Designing a minibinder for a Neorhizobium DJ-1/PfpI family protein

The target is a DJ-1/PfpI family protein from Neorhizobium, and the sequence used may be just one domain of it.

Target: MVNPDKLRLDPKALALVRGYVAAGKPVASICHGPRLLVEADVLPGRRATAWYSIRTDLKNVGATIVDEEVVLDGNIITSRMPSDLPAFNRAIVAALRTERKGTTSRRVLQKEVA

Starting minibinder, 65 residues: LPSGEGPIIVISAGMPEKEIERIRRSLRDFIKRELKDEDDKIEIERKLIESGILPGNGEIFSKHQ

A model of the two together, with the target as the first chain:
């Protein structure tokens, strides 16, 4: 778990987020956590949500704000508050299952980097 | 910081330490109730452990409380 209030300027945390998003790996963020996504600049053109007090920050960097329990846009999963945890967790599990079920004949070649 | 080894990262902020544990319990409960295939349960739990979201073998408070 990452606390973005302490990590918003941490280049390692930002690089980790950017790397996961670019690789198509799931990134899930809830409450104020999406502030780290703002700092990582991965939200332009994406649908997302967050704790209501920071939603304008997301909008200002090019996200489309959606007021729902969970918002899925590709590999980015966002939620608003702790009462959204059931929907948030369902999306996390679904994303992990899709990675397994989406395996094709080409997956072996991509995993074997050398 | 997550090690960058796992299949997923979860970013939580403005949530005290007890809320992080609530995420873990909710995920564990969801897996038990909603996944019917035992191989699915094992695989999902393994991925969550690799990502640092669930604690490793045994118990919620194994290693490094």
């Amino acid at each position: 778990m990452v606390n973005p209030d302490k990590l918003r300027l941490d280049p390692k945390a930002l690089a980790l987020v950017r790397g996961y998003v670019a690789a198509g790996k799931p990134v899930a963020s809830i409450c104020h956590g999406p502030r780290l996504l703002v700092e990582a600049d991965v939200l332009p053109g994406r649908r997302a949500t967050a704790w209501y007090s920071i939603r304008t920050d997301l909008k200002n960097v090019g996200a489309t704000i959606v007021d729902e329990e969970v918002v899925l846009d590709g590999n980015i999963i966002t939620s608003r508050m702790p009462s959204d945890l059931p929907a948030f967790n369902r999306a996390i599990v679904a994303a992990l299952r899709t990675e397994r079920k989406g395996t094709t004949s080409r997956r072996v070649l991509q995993k074997e980097v050398a | 910081l997550p090690s960058g080894e796992g299949p997923i990262i979860v970013i939580s902020a403005g949530m005290p330490e007890k809320e992080i544990e609530r995420i873990r319990r909710s995920l564990r409960d969801f897996i038990k109730r909603e996944l019917k295939d035992e191989d699915d349960k094992i695989e999902i739990e393994r991925k969550l452990i690799e990502s640092g979201i669930l604690p490793g073998n045994g118990e919620i408070f194994s290693k490094h409380q």

The site has two parts. An extended binder loop runs along the target's P26 to I30, while two binder helices lie against the helical stretch from the target's L85 to R100. All structures and binding changes here are computed, not measured. Each trial makes replacements in the best binder so far, called the reference, which is initially the starting design.

1. Would G6W with I20Y hypothetically make binding worse or better? The backbone of loop residue G6 hydrogen-bonds to target Y20 and K25, and I20, in helix 1, rests on target M1. Result: neither, by prediction. W6 reaches target L16 but loses the K25 bond, Y20 on the binder finds no steady partner, and binder P7 leaves target L96. Gains and losses may cancel.

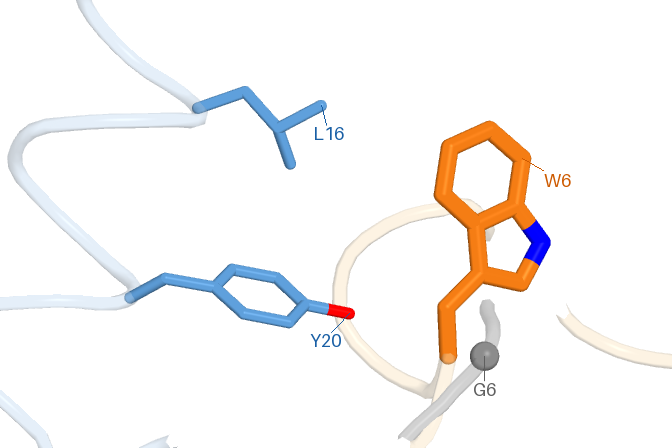
G6W beside target L16 and Y20, with the old side chain gray, the new one orange and target residues blue. Each close-up shows one of several predicted models, with close polar atoms joined by dashes; the text follows the consensus of the predictions, so the two can differ.

2. What's the likely effect of G6W, I8M and I44V? Alongside G6 and its backbone bonds, loop residue I8 touches target P26, I92 and L96. In helix 2, I44 meets target V93, L96 and R97. Result: likely no real change. M8 keeps the same partners, while V44 and binder P7 lose L96 and W6 loses K25. These hydrophobic swaps seem tolerated without adding anything.

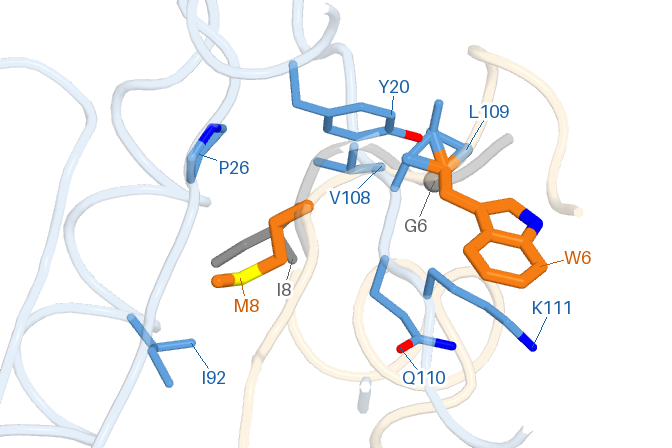
I8M and G6W near target Y20, P26 and I92.

3. Is D40G with I44V better, worse or a tie? In helix 2, D40 forms a salt bridge with target R97, and I44 lies against target V93, L96 and R97. Result: a predicted tie. V44 keeps its partners, G40 has no lasting contact, and binder I11 loses a backbone bond to target I30. Binder D37 takes over the R97 bridge, perhaps covering for the missing acid.

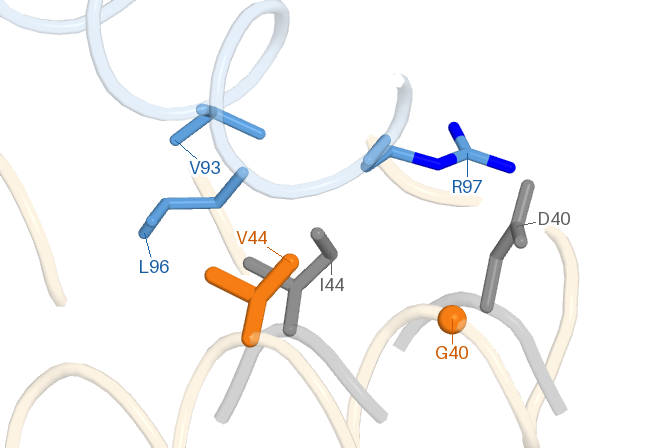
I44V and D40G near target V93, L96 and R97.

4. Would you keep or drop P7R, L27I and L35Y? Loop residues P7 and L35 touch target L96 and target V93 and R97, respectively, while L27 in helix 1 meets target N89. Result: drop them; predicted binding suffers. The model cannot place this binder reliably, so there are no new contacts to read and no single replacement to blame.

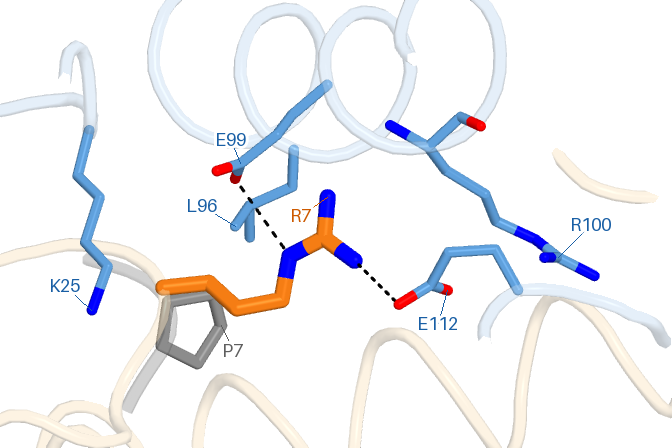
P7R near target K25, L96, E99 and R100.

5. Does D40E with K47M retain less affinity than the reference? D40 pairs with target R97. K47, also in helix 2, touches target L96 and bonds to its backbone, but sits near the like charge of target R100. Result: no, it is predicted to hold more, and becomes the reference. The longer E40 bridges both R97 and R100, while M47 lies against target L96, E99 and R100. Better charge pairing and relief from repulsion are both plausible, and this trial cannot separate them.

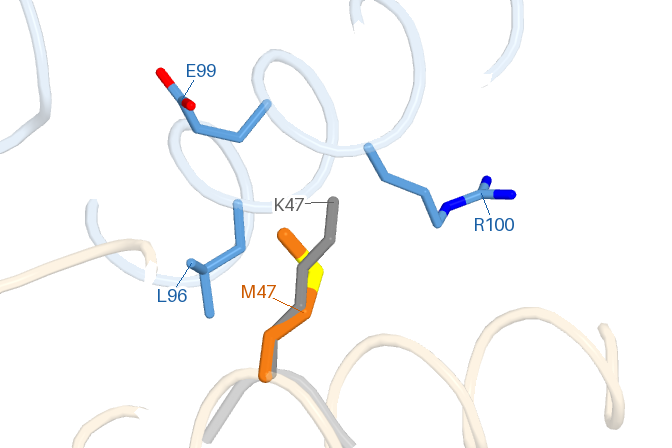
K47M beside target L96, E99 and R100.

6. Would L27M with E40A be expected to weaken or strengthen binding? L27 rests on target N89, and E40 bridges target R97 and R100. Result: weaken it, in the model. The binder shifts position, and M27 adds target I92 and V93, but A40 only grazes R100. Losing both salt bridges is a plausible cost, though two things changed at once.

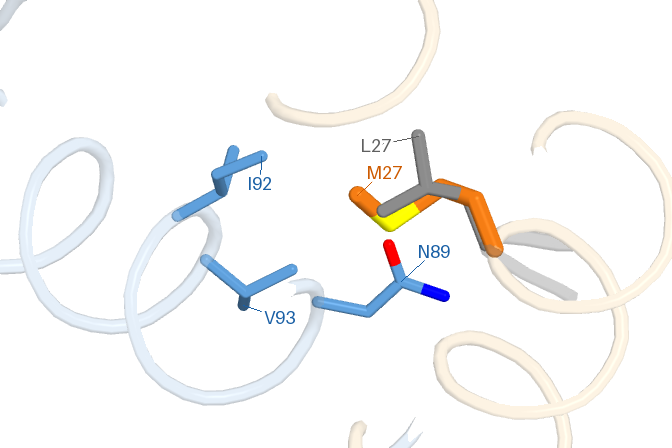
L27M beside target N89, I92 and V93.

7. What is L35V likely to do? L35, in the loop between the helices, leans on target V93. Result: likely no real change. The shorter valine only brushes V93 and R97, and binder I44 loses its contact with target R97. Close packing at position 35 therefore seems to contribute little.

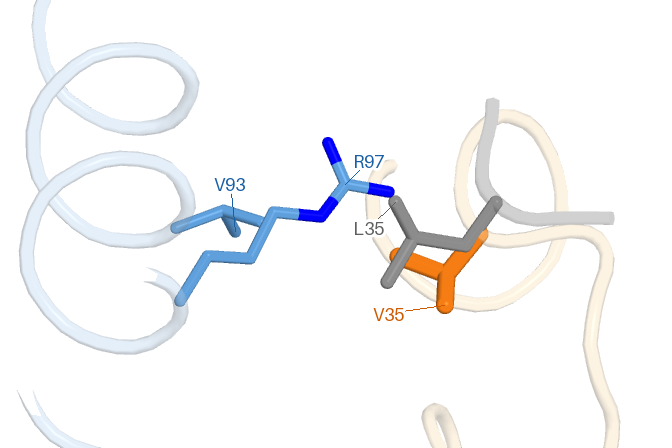
L35V near target V93 and R97.

8. Which tag fits I23L, S26V and E40R: better, worse or tie? In helix 1, I23 touches target L85 and S26 hydrogen-bonds to target N89. E40 holds the two target arginines, R97 and R100. Result: worse, by prediction, with no dependable binding geometry. An arginine facing two arginines should be repelled, but the helix 1 replacements could also contribute.

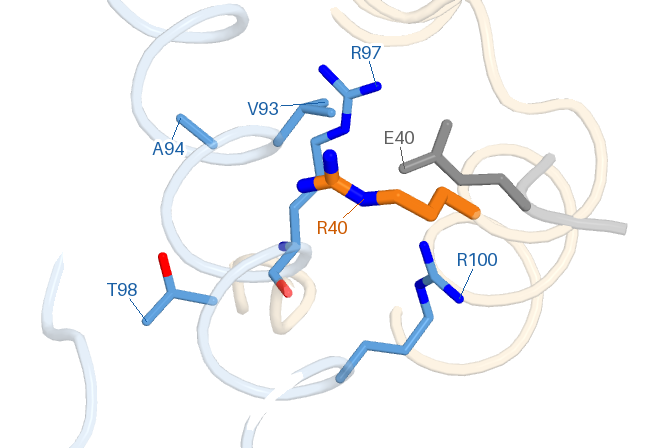
E40R laid onto the reference's pose, near target V93, R97 and R100.

9. Are P7W and L35E worth keeping? These loop residues rest on hydrophobic target side chains, P7 on L96 and L35 on V93. Result: drop them; modelled binding suffers, and the binder's placement becomes uncertain. Losing proline's rigidity or putting a charge beside valine might be responsible, but there are no reliable contacts to check.

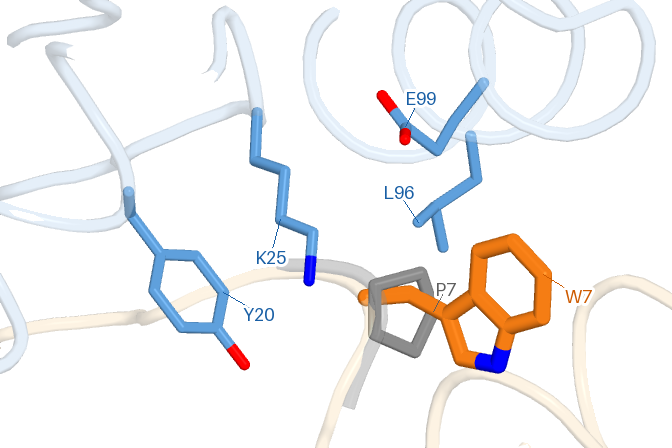
P7W near target Y20, K25, L96 and E99.

10. Does L27M alone leave less affinity than the reference has? L27 sits in helix 1 against target N89. Result: no, predicted affinity stays about the same. M27 again adds target I92 and V93, and binder L1 reaches target L16, to no evident benefit. This points to E40A as the likelier cause of the loss in trial 6.

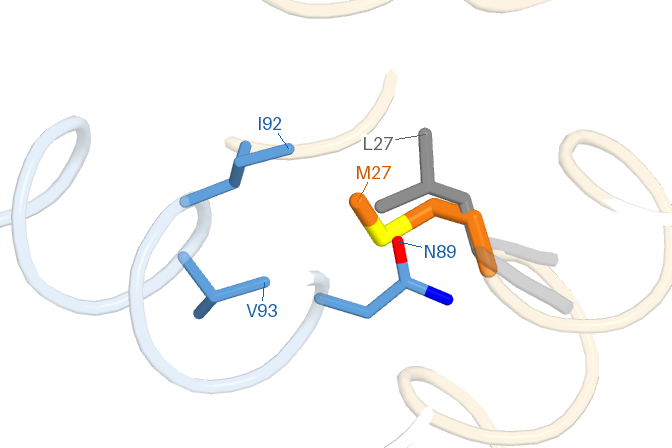
L27M alone, beside target N89, I92 and V93.

11. Might I9M make binding worse or better? Loop residue I9 touches target L16 and Y20, and its backbone pairs with target P26 and A28. Result: better, by prediction, and it joins the reference. M9 preserves all of this and adds target V17 and V27. A longer, flexible side chain probably fills this hydrophobic patch more fully than branched isoleucine does.

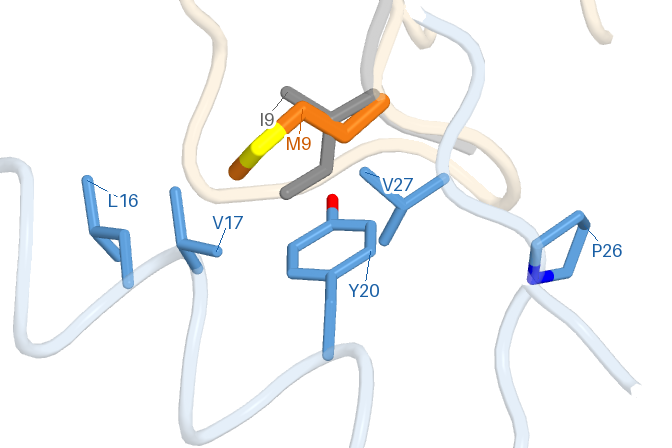
I9M among target L16, V17, Y20, P26 and V27.

12. What's the likely effect of G6N, P7V and E19A? G6 makes backbone bonds to target Y20 and K25, P7 rests on target L96, and E19 in helix 1 grazes target P82. Result: likely a loss in binding. N6 keeps the bonds and leans on Y20, but V7 makes only glancing contacts and A19 has no steady one. All three variants replacing P7 have now fared worse, though each carries other replacements too.

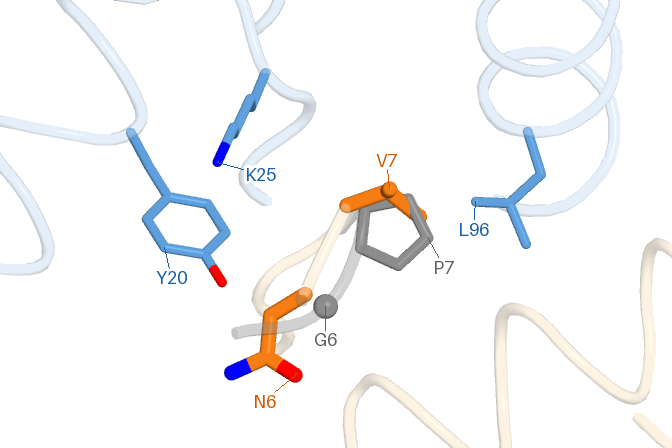
P7V and G6N near target Y20, K25 and L96.

13. Is G6T with G14W better, worse or a tie? Both glycines are in loops: G6 bonds to target Y20 and K25, and G14 skims target M1 and V2. Result: far worse, in the model. T6 adds a hydrogen bond to Y20, W14 meets target P4 and H32, and binder G4 bonds to K25. These gains don't explain the loss. Backbone strain is possible, perhaps at position 14, since variants with tryptophan at 6 tied.

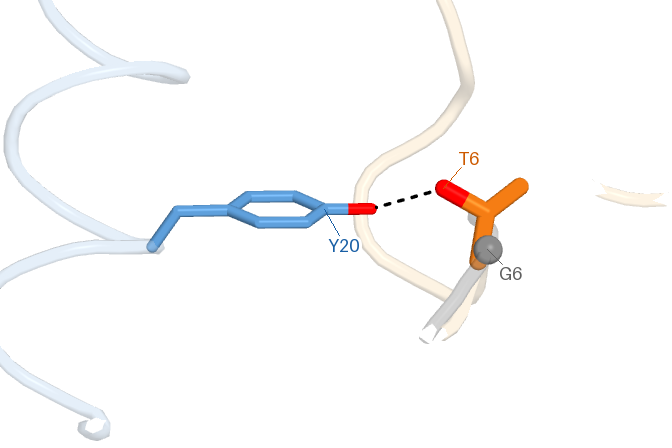
G6T beside target Y20.

14. Would you keep or drop I23K with L27A? In helix 1, I23 touches target L85, and L27 now meets target N89 and I92. Result: drop it; predicted binding suffers badly. K23 still touches L85 and its backbone bonds to N89, but A27 loses I92. New contacts elsewhere, including binder A13 with target H32, don't compensate. Introducing a charge and shrinking a leucine probably undermine this hydrophobic face.

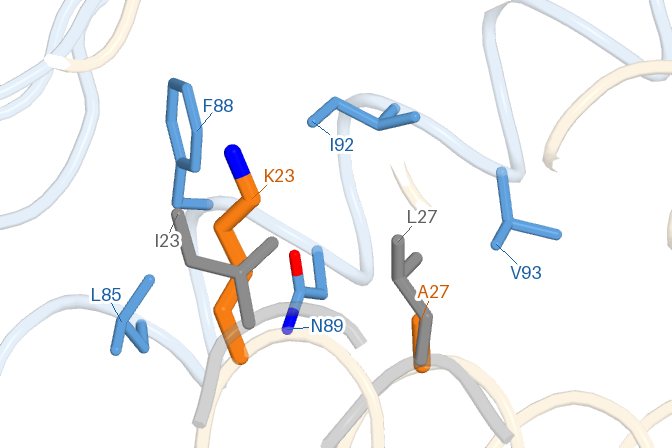
I23K and L27A near target L85, F88, N89, I92 and V93.

15. Does F30W retain less affinity than the reference? F30, in helix 1, lies against target R90 and V93. Result: yes, it is predicted to retain less. W30 has the same partners, so the contacts offer no explanation. The larger ring may simply fit less well, and as the only replacement it accounts for the loss.

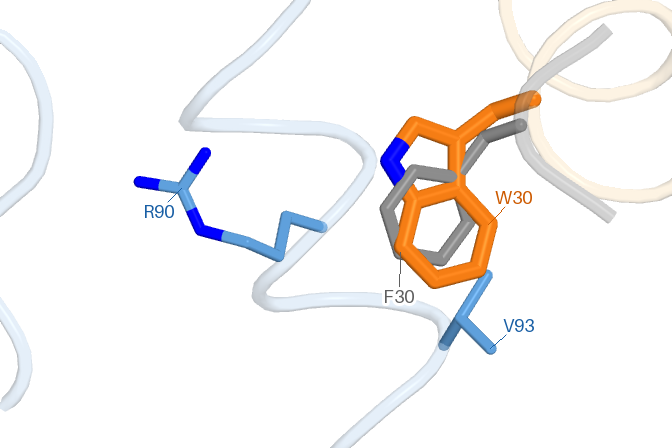
F30W beside target R90 and V93.

16. Would S12M, K41R and I60V hypothetically hurt or help binding? S12 and I60 are in loops and K41 is in helix 2, and none has a steady target partner. Result: they help, by prediction, and all enter the reference. The new residues have no steady partners either, leaving the gain unexplained by contacts. An effect on the binder's own fold is one possibility.

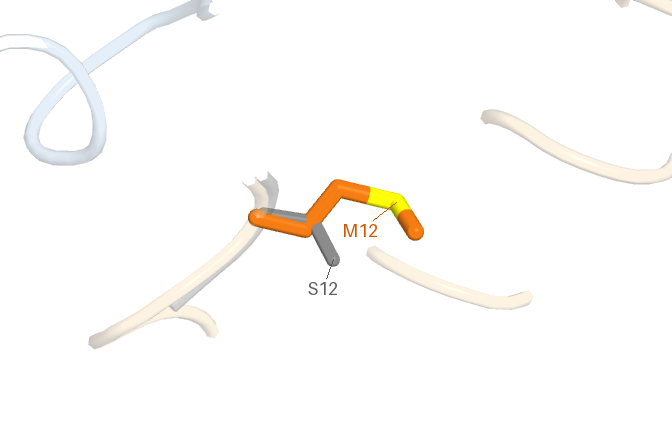
S12M, with no target residue close enough to be drawn.

17. What are I11G and M47I likely to do? Loop residue I11 touches target V27, S29, G33, L36 and L37, and pairs its backbone with target A28. M47 meets target L96, E99 and R100. Result: likely no real change. G11 loses the side-chain packing but keeps the A28 bond and adds one to S29, while I47 retains only R100. Backbone bonding and small rearrangements, such as binder P7 reaching target E99, may compensate.

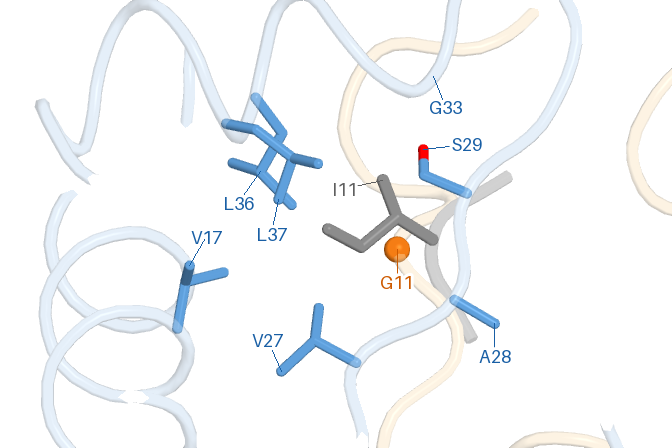
I11G near target V27, A28, S29, G33, L36 and L37.

18. How would you tag A13I with S26G: better, worse or tie? The binder's loop residue A13 grazes target G33, and S26 in helix 1 hydrogen-bonds to target N89. Result: better, by prediction, and both are kept. I13 lightly touches target L7, A13, G33 and L36, while G26 gives up the hydrogen bond. Binder I23 now bonds to N89 through its backbone, and binder V10 reaches target I92. The binder may seat more snugly, but neither replacement can take sole credit.

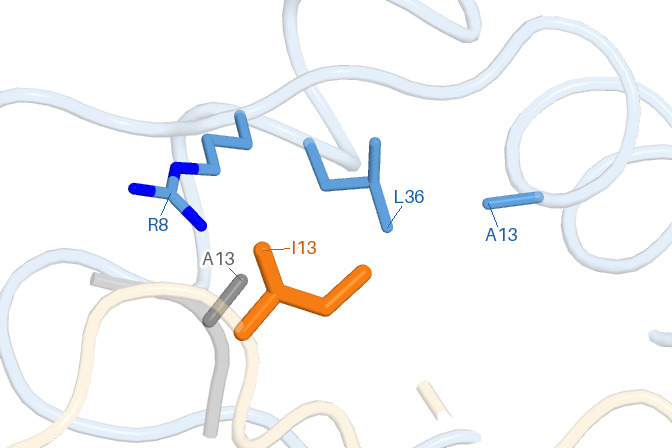
A13I near target R8, A13 and L36.

The best design comes from trial 18 and carries I9M, S12M, A13I, S26G, D40E, K41R, K47M and I60V. It is predicted to bind far better than the start, with a confidently modelled interface.

Final design: LPSGEGPIMVIMIGMPEKEIERIRRGLRDFIKRELKDEDERIEIERMLIESGILPGNGEVFSKHQ

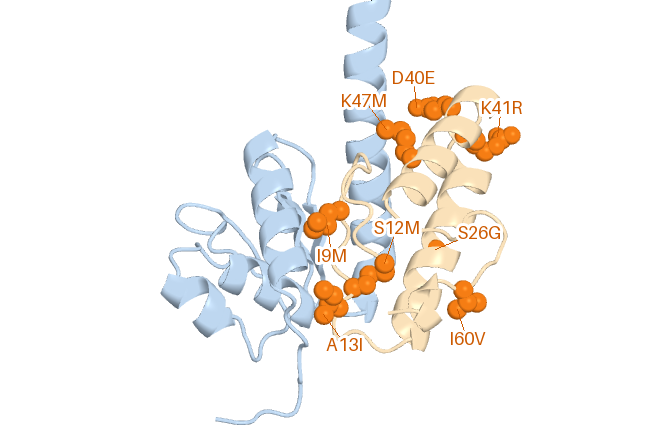
The final complex, with the target pale blue, the binder pale orange and side chains that differ from the start as orange spheres.

The predictions favor an extended binder loop whose backbone pairs with target P26 and A28, with hydrophobic side chains at positions 8 to 10. Methionine at 9, reaching target V17 and V27, is the one gain traced to a single replacement. Position 11 appears more forgiving than its packing suggests.

Along the target's L85 to L96, the predictions favor hydrophobic binder residues at 23, 27, 44 and 48, and phenylalanine over tryptophan at 30. Facing target R97 and R100, they favor glutamate at 40 together with an uncharged, hydrophobic side chain at 47.

They argue against a positive charge at 40, lysine at 23 with alanine at 27, threonine at 6 with tryptophan at 14, and replacing P7, though all of these warnings come from combined replacements. Extra contacts alone are no guarantee of better predicted binding.